Client: The target is a YolD-like family protein from Flavobacteriales: MKTTTLAGTPTLIQKEDIPNLRFPKEPLQRSKDEQSILRKTLRDSMVLGNIHHRKIRIVFQDEEGIKEVRTTIWAADDRFIVLKKGVSIPVDRVVEITF

The starting nanobody, numbered sequentially, is: QVQLVESGGGLVQPGGSLRLSCAASGFPFSSPSVIFSGWFRQAPGQGLEAVAAIFNRGGSIYYADSVKGRFTISRDNSKNTLYLQMNSLRAEDTAVYYCAAVILIYDEEIEPGLYWGQGTLVTVSS

Here is the predicted structure of the unmutated complex.
Amino acid sequence: MKTTTLAGTPTLIQKEDIPNLRFPKEPLQRSKDEQSILRKTLRDSMVLGNIHHRKIRIVFQDEEGIKEVRTTIWAADDRFIVLKKGVSIPVDRVVEITF
Amino acid sequence: QVQLVESGGGLVQPGGSLRLSCAASGFPFSSPSVIFSGWFRQAPGQGLEAVAAIFNRGGSIYYADSVKGRFTISRDNSKNTLYLQMNSLRAEDTAVYYCAAVILIYDEEIEPGLYWGQGTLVTVSS
């Protein structure tokens, strides 16, 4: 299966623009190990966001291409990442998270 | 066992009102382990949106811009119940509304994470 990273530099957007995006229902391909790492990363991100108020970088892919936001995560589970200001990104469209 | 149960959804005309309730069991909303509790919604074909939330630390309240002045979140700790009063309803408020809580502090019986109810449908239509 082909990697879904990176034909180009992600487009930086503001989290307030996310509700205007459309996401395909097809999940990005991830191995079981990558899914496990992502789950741990999301849990850590909730602590960083809610306790330490730290921004993180989230790279994701909508129907138009690869985008990134830099913001805090309020909540996440295996379906959705909910960001500051209450907008969300589907977890199955996430490419990478860095601190 | 953590459980969140929503009620109060239904069909209402534009300009009308509804009050949603969310009864929690297995944890108190007032617990220091709870970072926030609130209401999310998802309209057909749309992403999930946070509507309103109460943050336990400091007691601050969040409202989405689209609902400010029309919706009021509240909580009755004695009944362990979260409420959303929705006034001046509009067609764009049509969605499934979910009660949620974020619990981040370890409890031997409660795993940290995001917990959801089953959702209650609100339809605003003539």
């Amino acid at each position: 299966m082909k990697t879904t990273t990176l034909a180009g530099t992600p487009t930086l957007i503001q989290k307030e623009d996310i509700p205007n995006l459309r996401f395909p229902k097809e999940p990005l391909q991830r191995s079981k190990d990558e899914q496990s790492i992502l789950r741990k990363t999301l849990r850590d991100s909730m602590v960083l966001g809610n306790i330490h108020h730290r921004k993180i970088r989230i790279v994701f892919q909508d129907e138009e291409g690869i985008k990134e936001v830099r913001t805090t995560i309020w909540a996440a589970d295996d379906r959705f990442i909910v960001l500051k200001k209450g907008v969300s990104i589907p977890v199955d469209r996430v490419v990478e998270i860095t601190f | 066992q953590v459980q969140l149960v929503e009620s109060g959804g239904g069909l209402v005309q534009p300009g009308g009102s509804l009050r949603l309730s969310c009864a929690a069991s297995g944890f108190p909303f007032s617990s220091p382990s709870v970072i926030f509790s609130g209401w999310f919604r998802q309209a057909p074909g749309q992403g999930l949106e946070a509507v309103a939330a109460i943050f336990n630390r400091g007691g601050s309240i969040y409202y989405a811009d689209s609902v400010k002045g029309r919706f009021t979140i509240s909580r009755d700790n004695s009944k362990n119940t979260l409420y959303l009063q929705m006034n001046s309803l509009r067609a764009e408020d049509t969605a499934v509304y979910y009660c949620a809580a974020v619990i981040l502090i370890y409890d031997e019986e409660i795993e940290p994470g995001l917990y959801w109810g089953q959702g209650t449908l609100v339809t605003v239509s003539s």

Consultant: All structures and binding changes here are computed predictions, not measurements.

Client: I only have budget for variants that improve binding. Does I35L+Y62D qualify?

Consultant: It doesn't; predicted binding drops sharply. The binder's I35, in CDR1, rests against target N50. Its Y62, in CDR2, lies against target W74 and K85 and hydrogen-bonds to the K85 backbone. The variant cannot be placed reliably, and this round cannot separate the two changes.

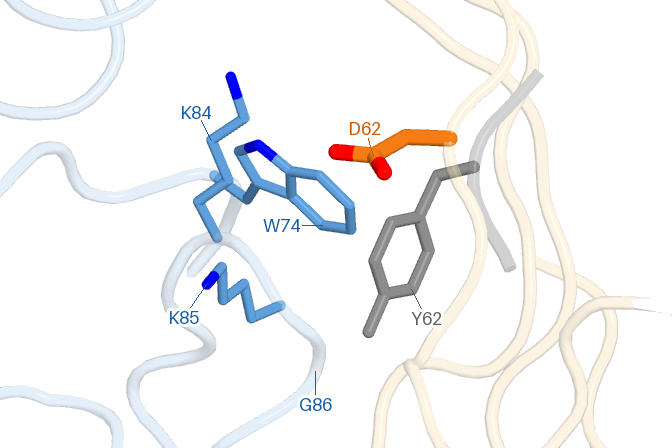
Y62D is shown near target W74, K84, K85 and G86, with the old side chain gray, the new one orange and target residues blue. Only one of the repeated predictions is pictured each time, with dashes for its possible hydrogen bonds; the text follows the consensus of the predictions, so the two can differ.

Client: True or false: compared with the starting design, Y62L changes binding very little.

Consultant: False; modelled binding deteriorates, and no dependable pose emerges. Leucine is hydrophobic, but it may be a poor substitute for an aromatic ring against target W74 and K85.

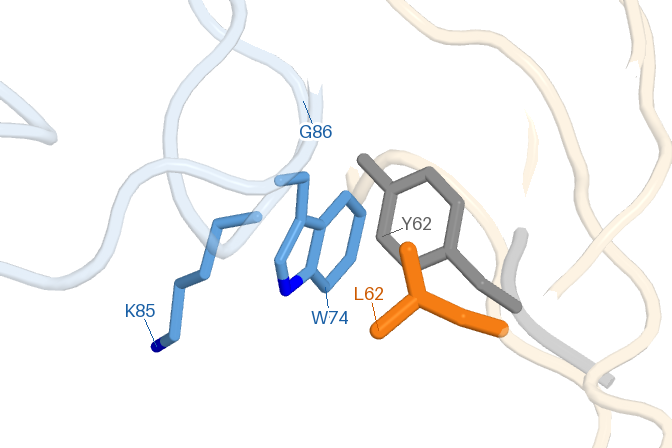
Y62L is shown with target W74, K85 and G86.

Client: Predict the consequence of L114I for target engagement.

Consultant: Probably no change. Either side chain at this CDR3 position touches target A75, A76 and D77, as befits their similar size and chemistry. The starting sequence remains the working design.

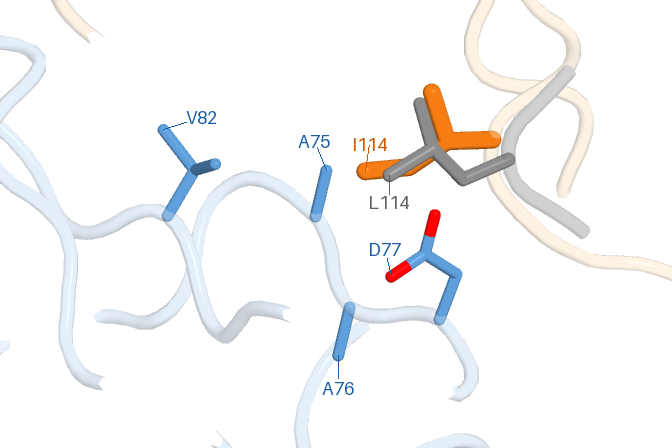
L114I appears beside target A75, A76, D77 and V82.

Client: Explain how V102Y changes binding.

Consultant: It severely erodes predicted binding. The binder's V102, in CDR3, sits against target A75, while the tyrosine variant has no trustworthy placement. The ring may be too bulky for that space.

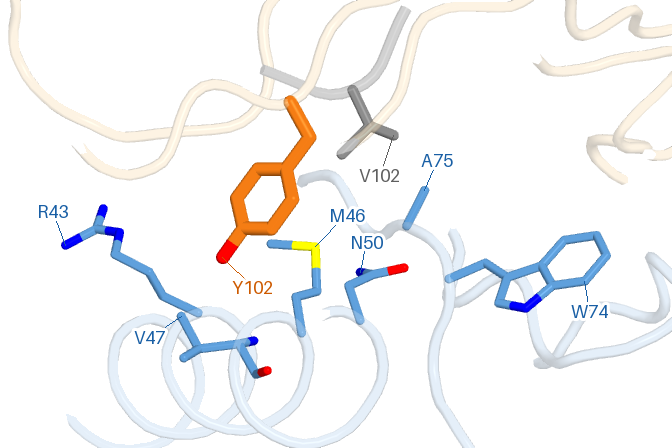
V102Y is shown among target M46, N50, W74 and A75.

Client: Does Y62S qualify for my budget?

Consultant: It doesn't; computed binding goes down, and the pose becomes uncertain. Serine keeps a hydroxyl, but is presumably too short to reproduce tyrosine's contacts with target W74 and K85.

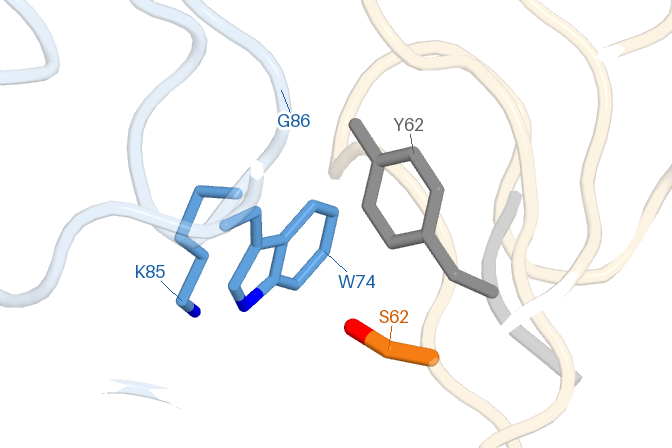
Y62S appears with target W74, K85 and G86.

Client: True or false: F36H makes very little difference to binding.

Consultant: False; predicted binding improves. In CDR1, phenylalanine simply leans on target W74, whereas histidine hydrogen-bonds to target N50 and the W74 backbone. A ring with polar nitrogens seems to suit this partly polar spot. F36H enters the working design.

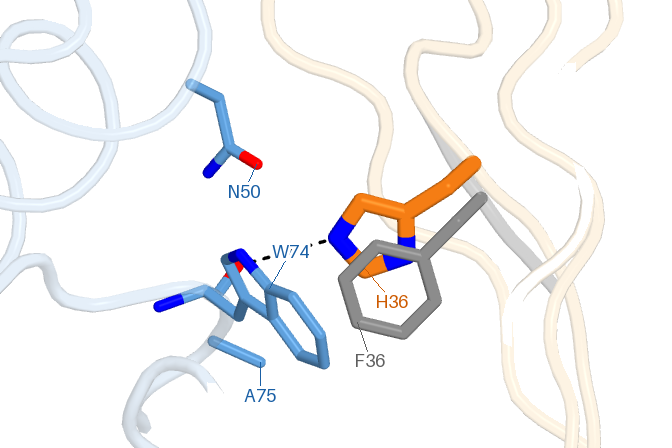
F36H is shown beside target N50, W74 and A75.

Client: What do you predict for engagement with P112L?

Consultant: Probably stronger engagement. The CDR3 proline has no lasting contact, but leucine reaches M46, V47, N50 and I51 on a target helix. Covering this largely hydrophobic patch apparently outweighs binder L104 losing its contacts with M46 and N50. P112L is carried forward.

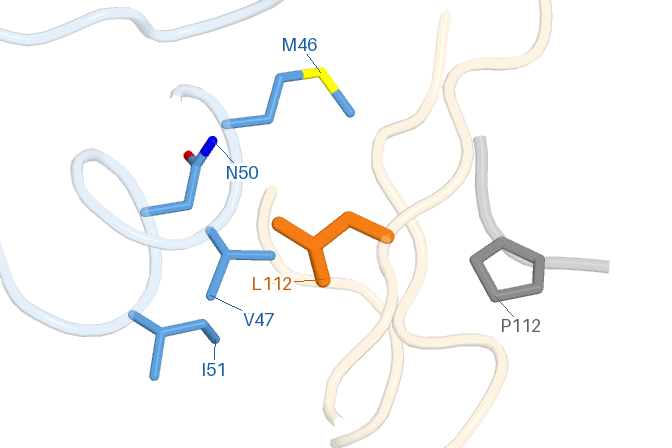
P112L appears with target M46, V47, N50 and I51.

Client: Briefly, how does G113I change binding?

Consultant: It leaves modelled binding about as is. Glycine makes no stable contact, and isoleucine only grazes target M46. Binder V102 picks up target A75 while binder L112 lets go of target I51, perhaps an even trade. Glycine stays.

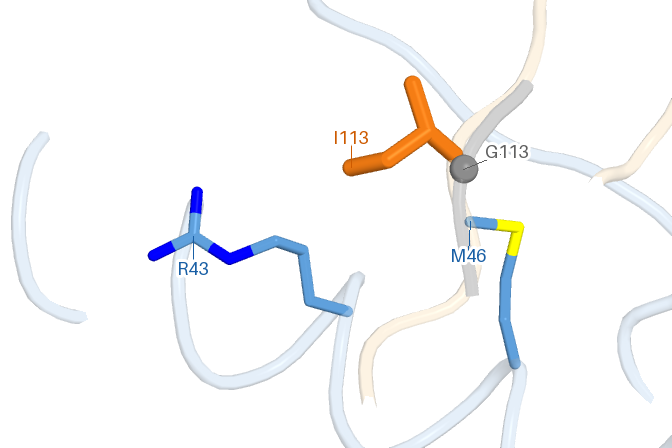
G113I is shown near target R43 and M46.

Client: Does F55Y earn a place in my budget?

Consultant: It doesn't; predicted binding falls steeply. The binder's F55, in CDR2, presses against target W74, which tyrosine hardly reaches. The added hydroxyl may displace the ring. A new salt bridge from binder E111 to target R43 evidently cannot compensate.

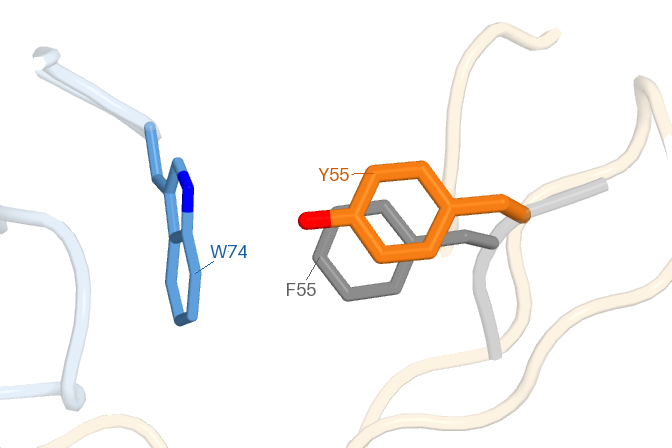
F55Y appears beside target W74.

Client: True or false: compared with the working design, Y62W+L114F changes binding very little.

Consultant: False; computed binding improves. Tryptophan gives up tyrosine's hydrogen bond but covers target G86 as well as W74 and K85. Phenylalanine touches target A75, A76 and D77, where leucine by now touches only the first two. Elsewhere, binder V102 and W116 gain contacts with target A75 and R79, respectively, while binder Q42 and L112 lose target F80 and I51. Broader aromatic surfaces may help, though neither change can take individual credit. Both are kept.

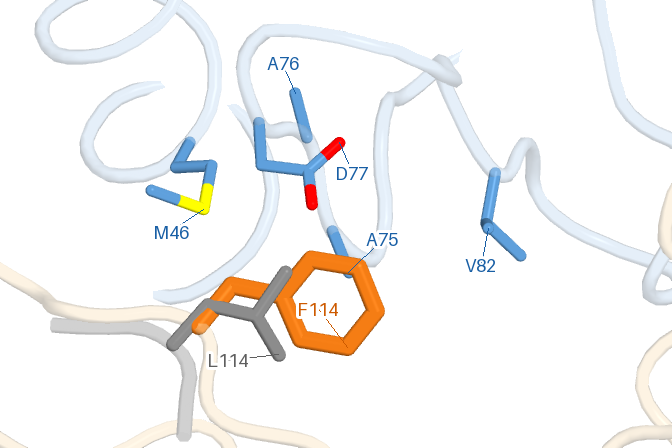
L114F is shown with target M46, A75, A76, D77 and V82.

Client: Predict what F55W+V102Q does to engagement.

Consultant: Probably much weaker engagement. Binder position 55 still meets target W74, but position 102 shifts from target A75 to M46. Binder H36 loses its hydrogen bond to target N50 and its packing against W74, and binder W116 leaves target R79. The larger side chains may disturb their neighbors, but either change could be responsible.

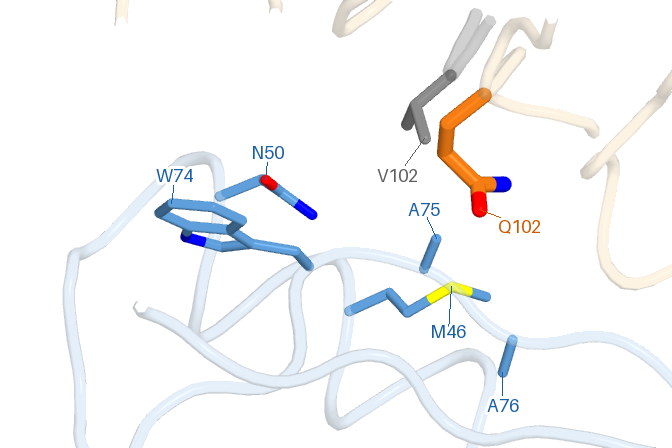
V102Q appears among target M46, N50, W74, A75 and A76.

Client: What does W62G do to binding?

Consultant: It greatly erodes expected binding. With no side chain, glycine loses tryptophan's contacts with target W74, K85 and G86. Together with the earlier rounds, this suggests that the position needs a large aromatic ring.

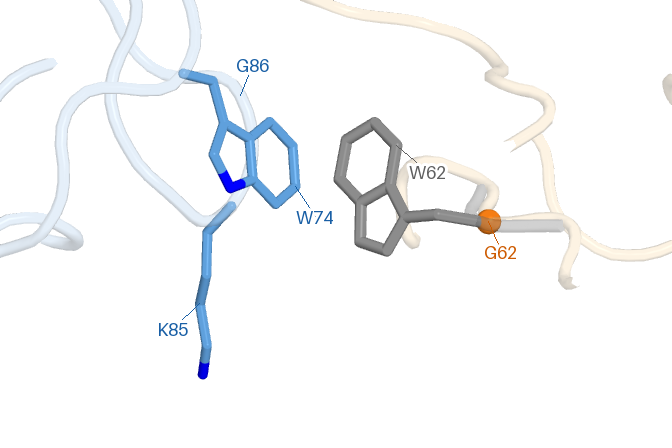
W62G is shown beside target W74, K85 and G86.

Client: I can still fund only improvements. Does H36D qualify?

Consultant: It doesn't; modelled binding goes far down. In the working design, histidine lies against target W74 and hydrogen-bonds to its backbone and to N50. Aspartate merely brushes N50, and binder V102 loses target A75. Polarity alone seems insufficient, and the charge may be costly to bury.

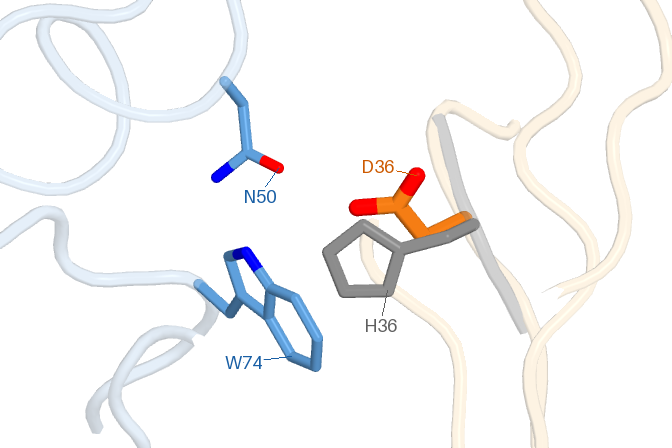
H36D appears with target N50 and W74.

Client: True or false: L112D leaves binding nearly unchanged.

Consultant: False; predicted binding deteriorates. Leucine covers target M46, V47 and N50, while aspartate finds no consistent partner, plausibly because a short, charged group suits this greasy patch poorly. Binder L104 and W116 gain contacts with target V47 and F80, respectively, without making up the loss.

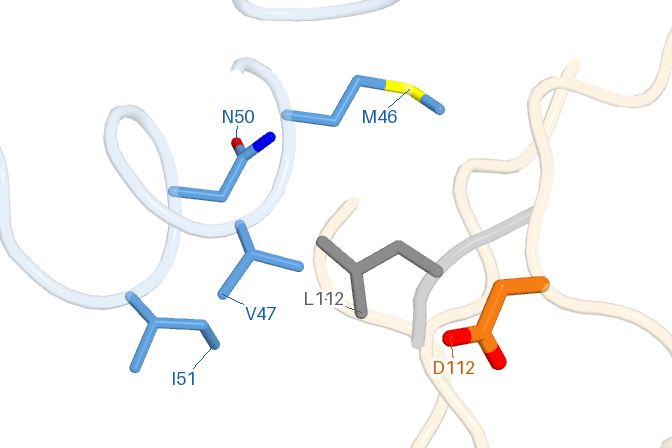
L112D is shown near target M46, V47, N50 and I51.

Client: What consequence do you expect from H36S?

Consultant: Probably weaker engagement. Serine keeps none of histidine's contacts with target N50 and W74, likely for lack of reach, though binder E111 now touches target R43. The contacts don't clearly explain why serine costs less than aspartate.

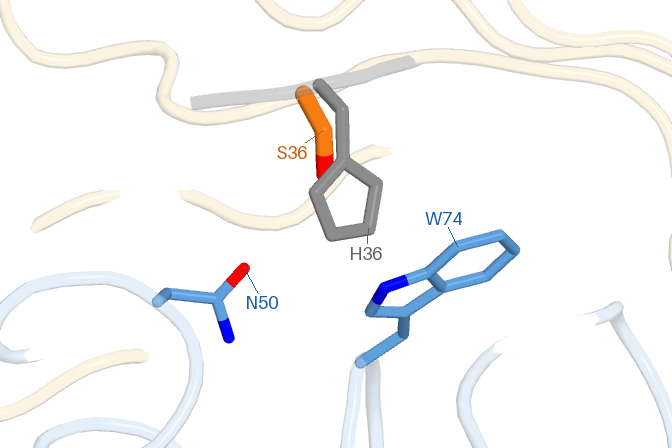
H36S appears beside target N50 and W74.

Client: Sum up how F114V changes binding.

Consultant: It erodes computed binding. Valine keeps target A75 and adds M46, but gives up A76 and D77. Binder V102 and W116 also lose target A75 and R79. Valine is probably too small to span this surface, so phenylalanine stays.

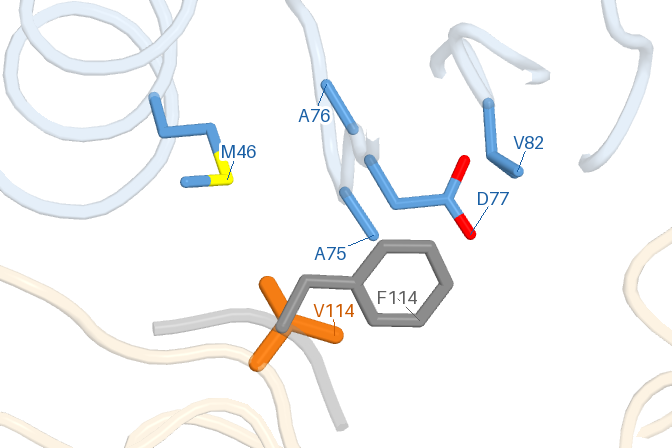
F114V is shown with target M46, A75, A76, D77 and V82.

Client: Which design comes out best overall?

Consultant: The one carrying F36H+Y62W+P112L+L114F, which has a confidently modelled interface and is predicted to bind far better than the start: QVQLVESGGGLVQPGGSLRLSCAASGFPFSSPSVIHSGWFRQAPGQGLEAVAAIFNRGGSIWYADSVKGRFTISRDNSKNTLYLQMNSLRAEDTAVYYCAAVILIYDEEIELGFYWGQGTLVTVSS

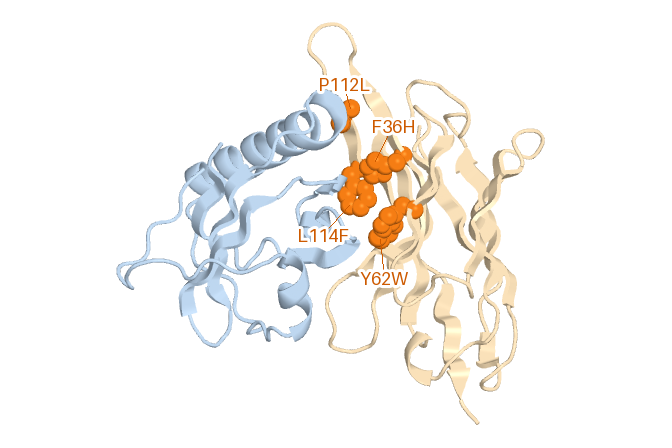
The final complex shows the target in pale blue, the binder in pale orange and the side chains that differ from the start as orange spheres.

Client: So what does this target want from a binder?

Consultant: The predictions favor rings around target W74: phenylalanine at binder position 55, a large aromatic at 62, and histidine at 36, which also hydrogen-bonds to target N50. In CDR3, they favor leucine at 112 against the target's M46 and V47, compact valine at 102 against its A75, and a sizable hydrophobic residue at 114 across its A75 to D77. The gain from binder W62 and F114 is seen only as a pair.

The modelled framework makes contacts too, although no round tests them. Binder L48 and A50 form backbone hydrogen bonds with target S88 and G86, and binder W116 hydrogen-bonds to target D77.

The predictions argue against short polar residues at binder position 36, tyrosine at 55 or 102, losing the ring at 62, aspartate at 112, and shrinking 114 to valine.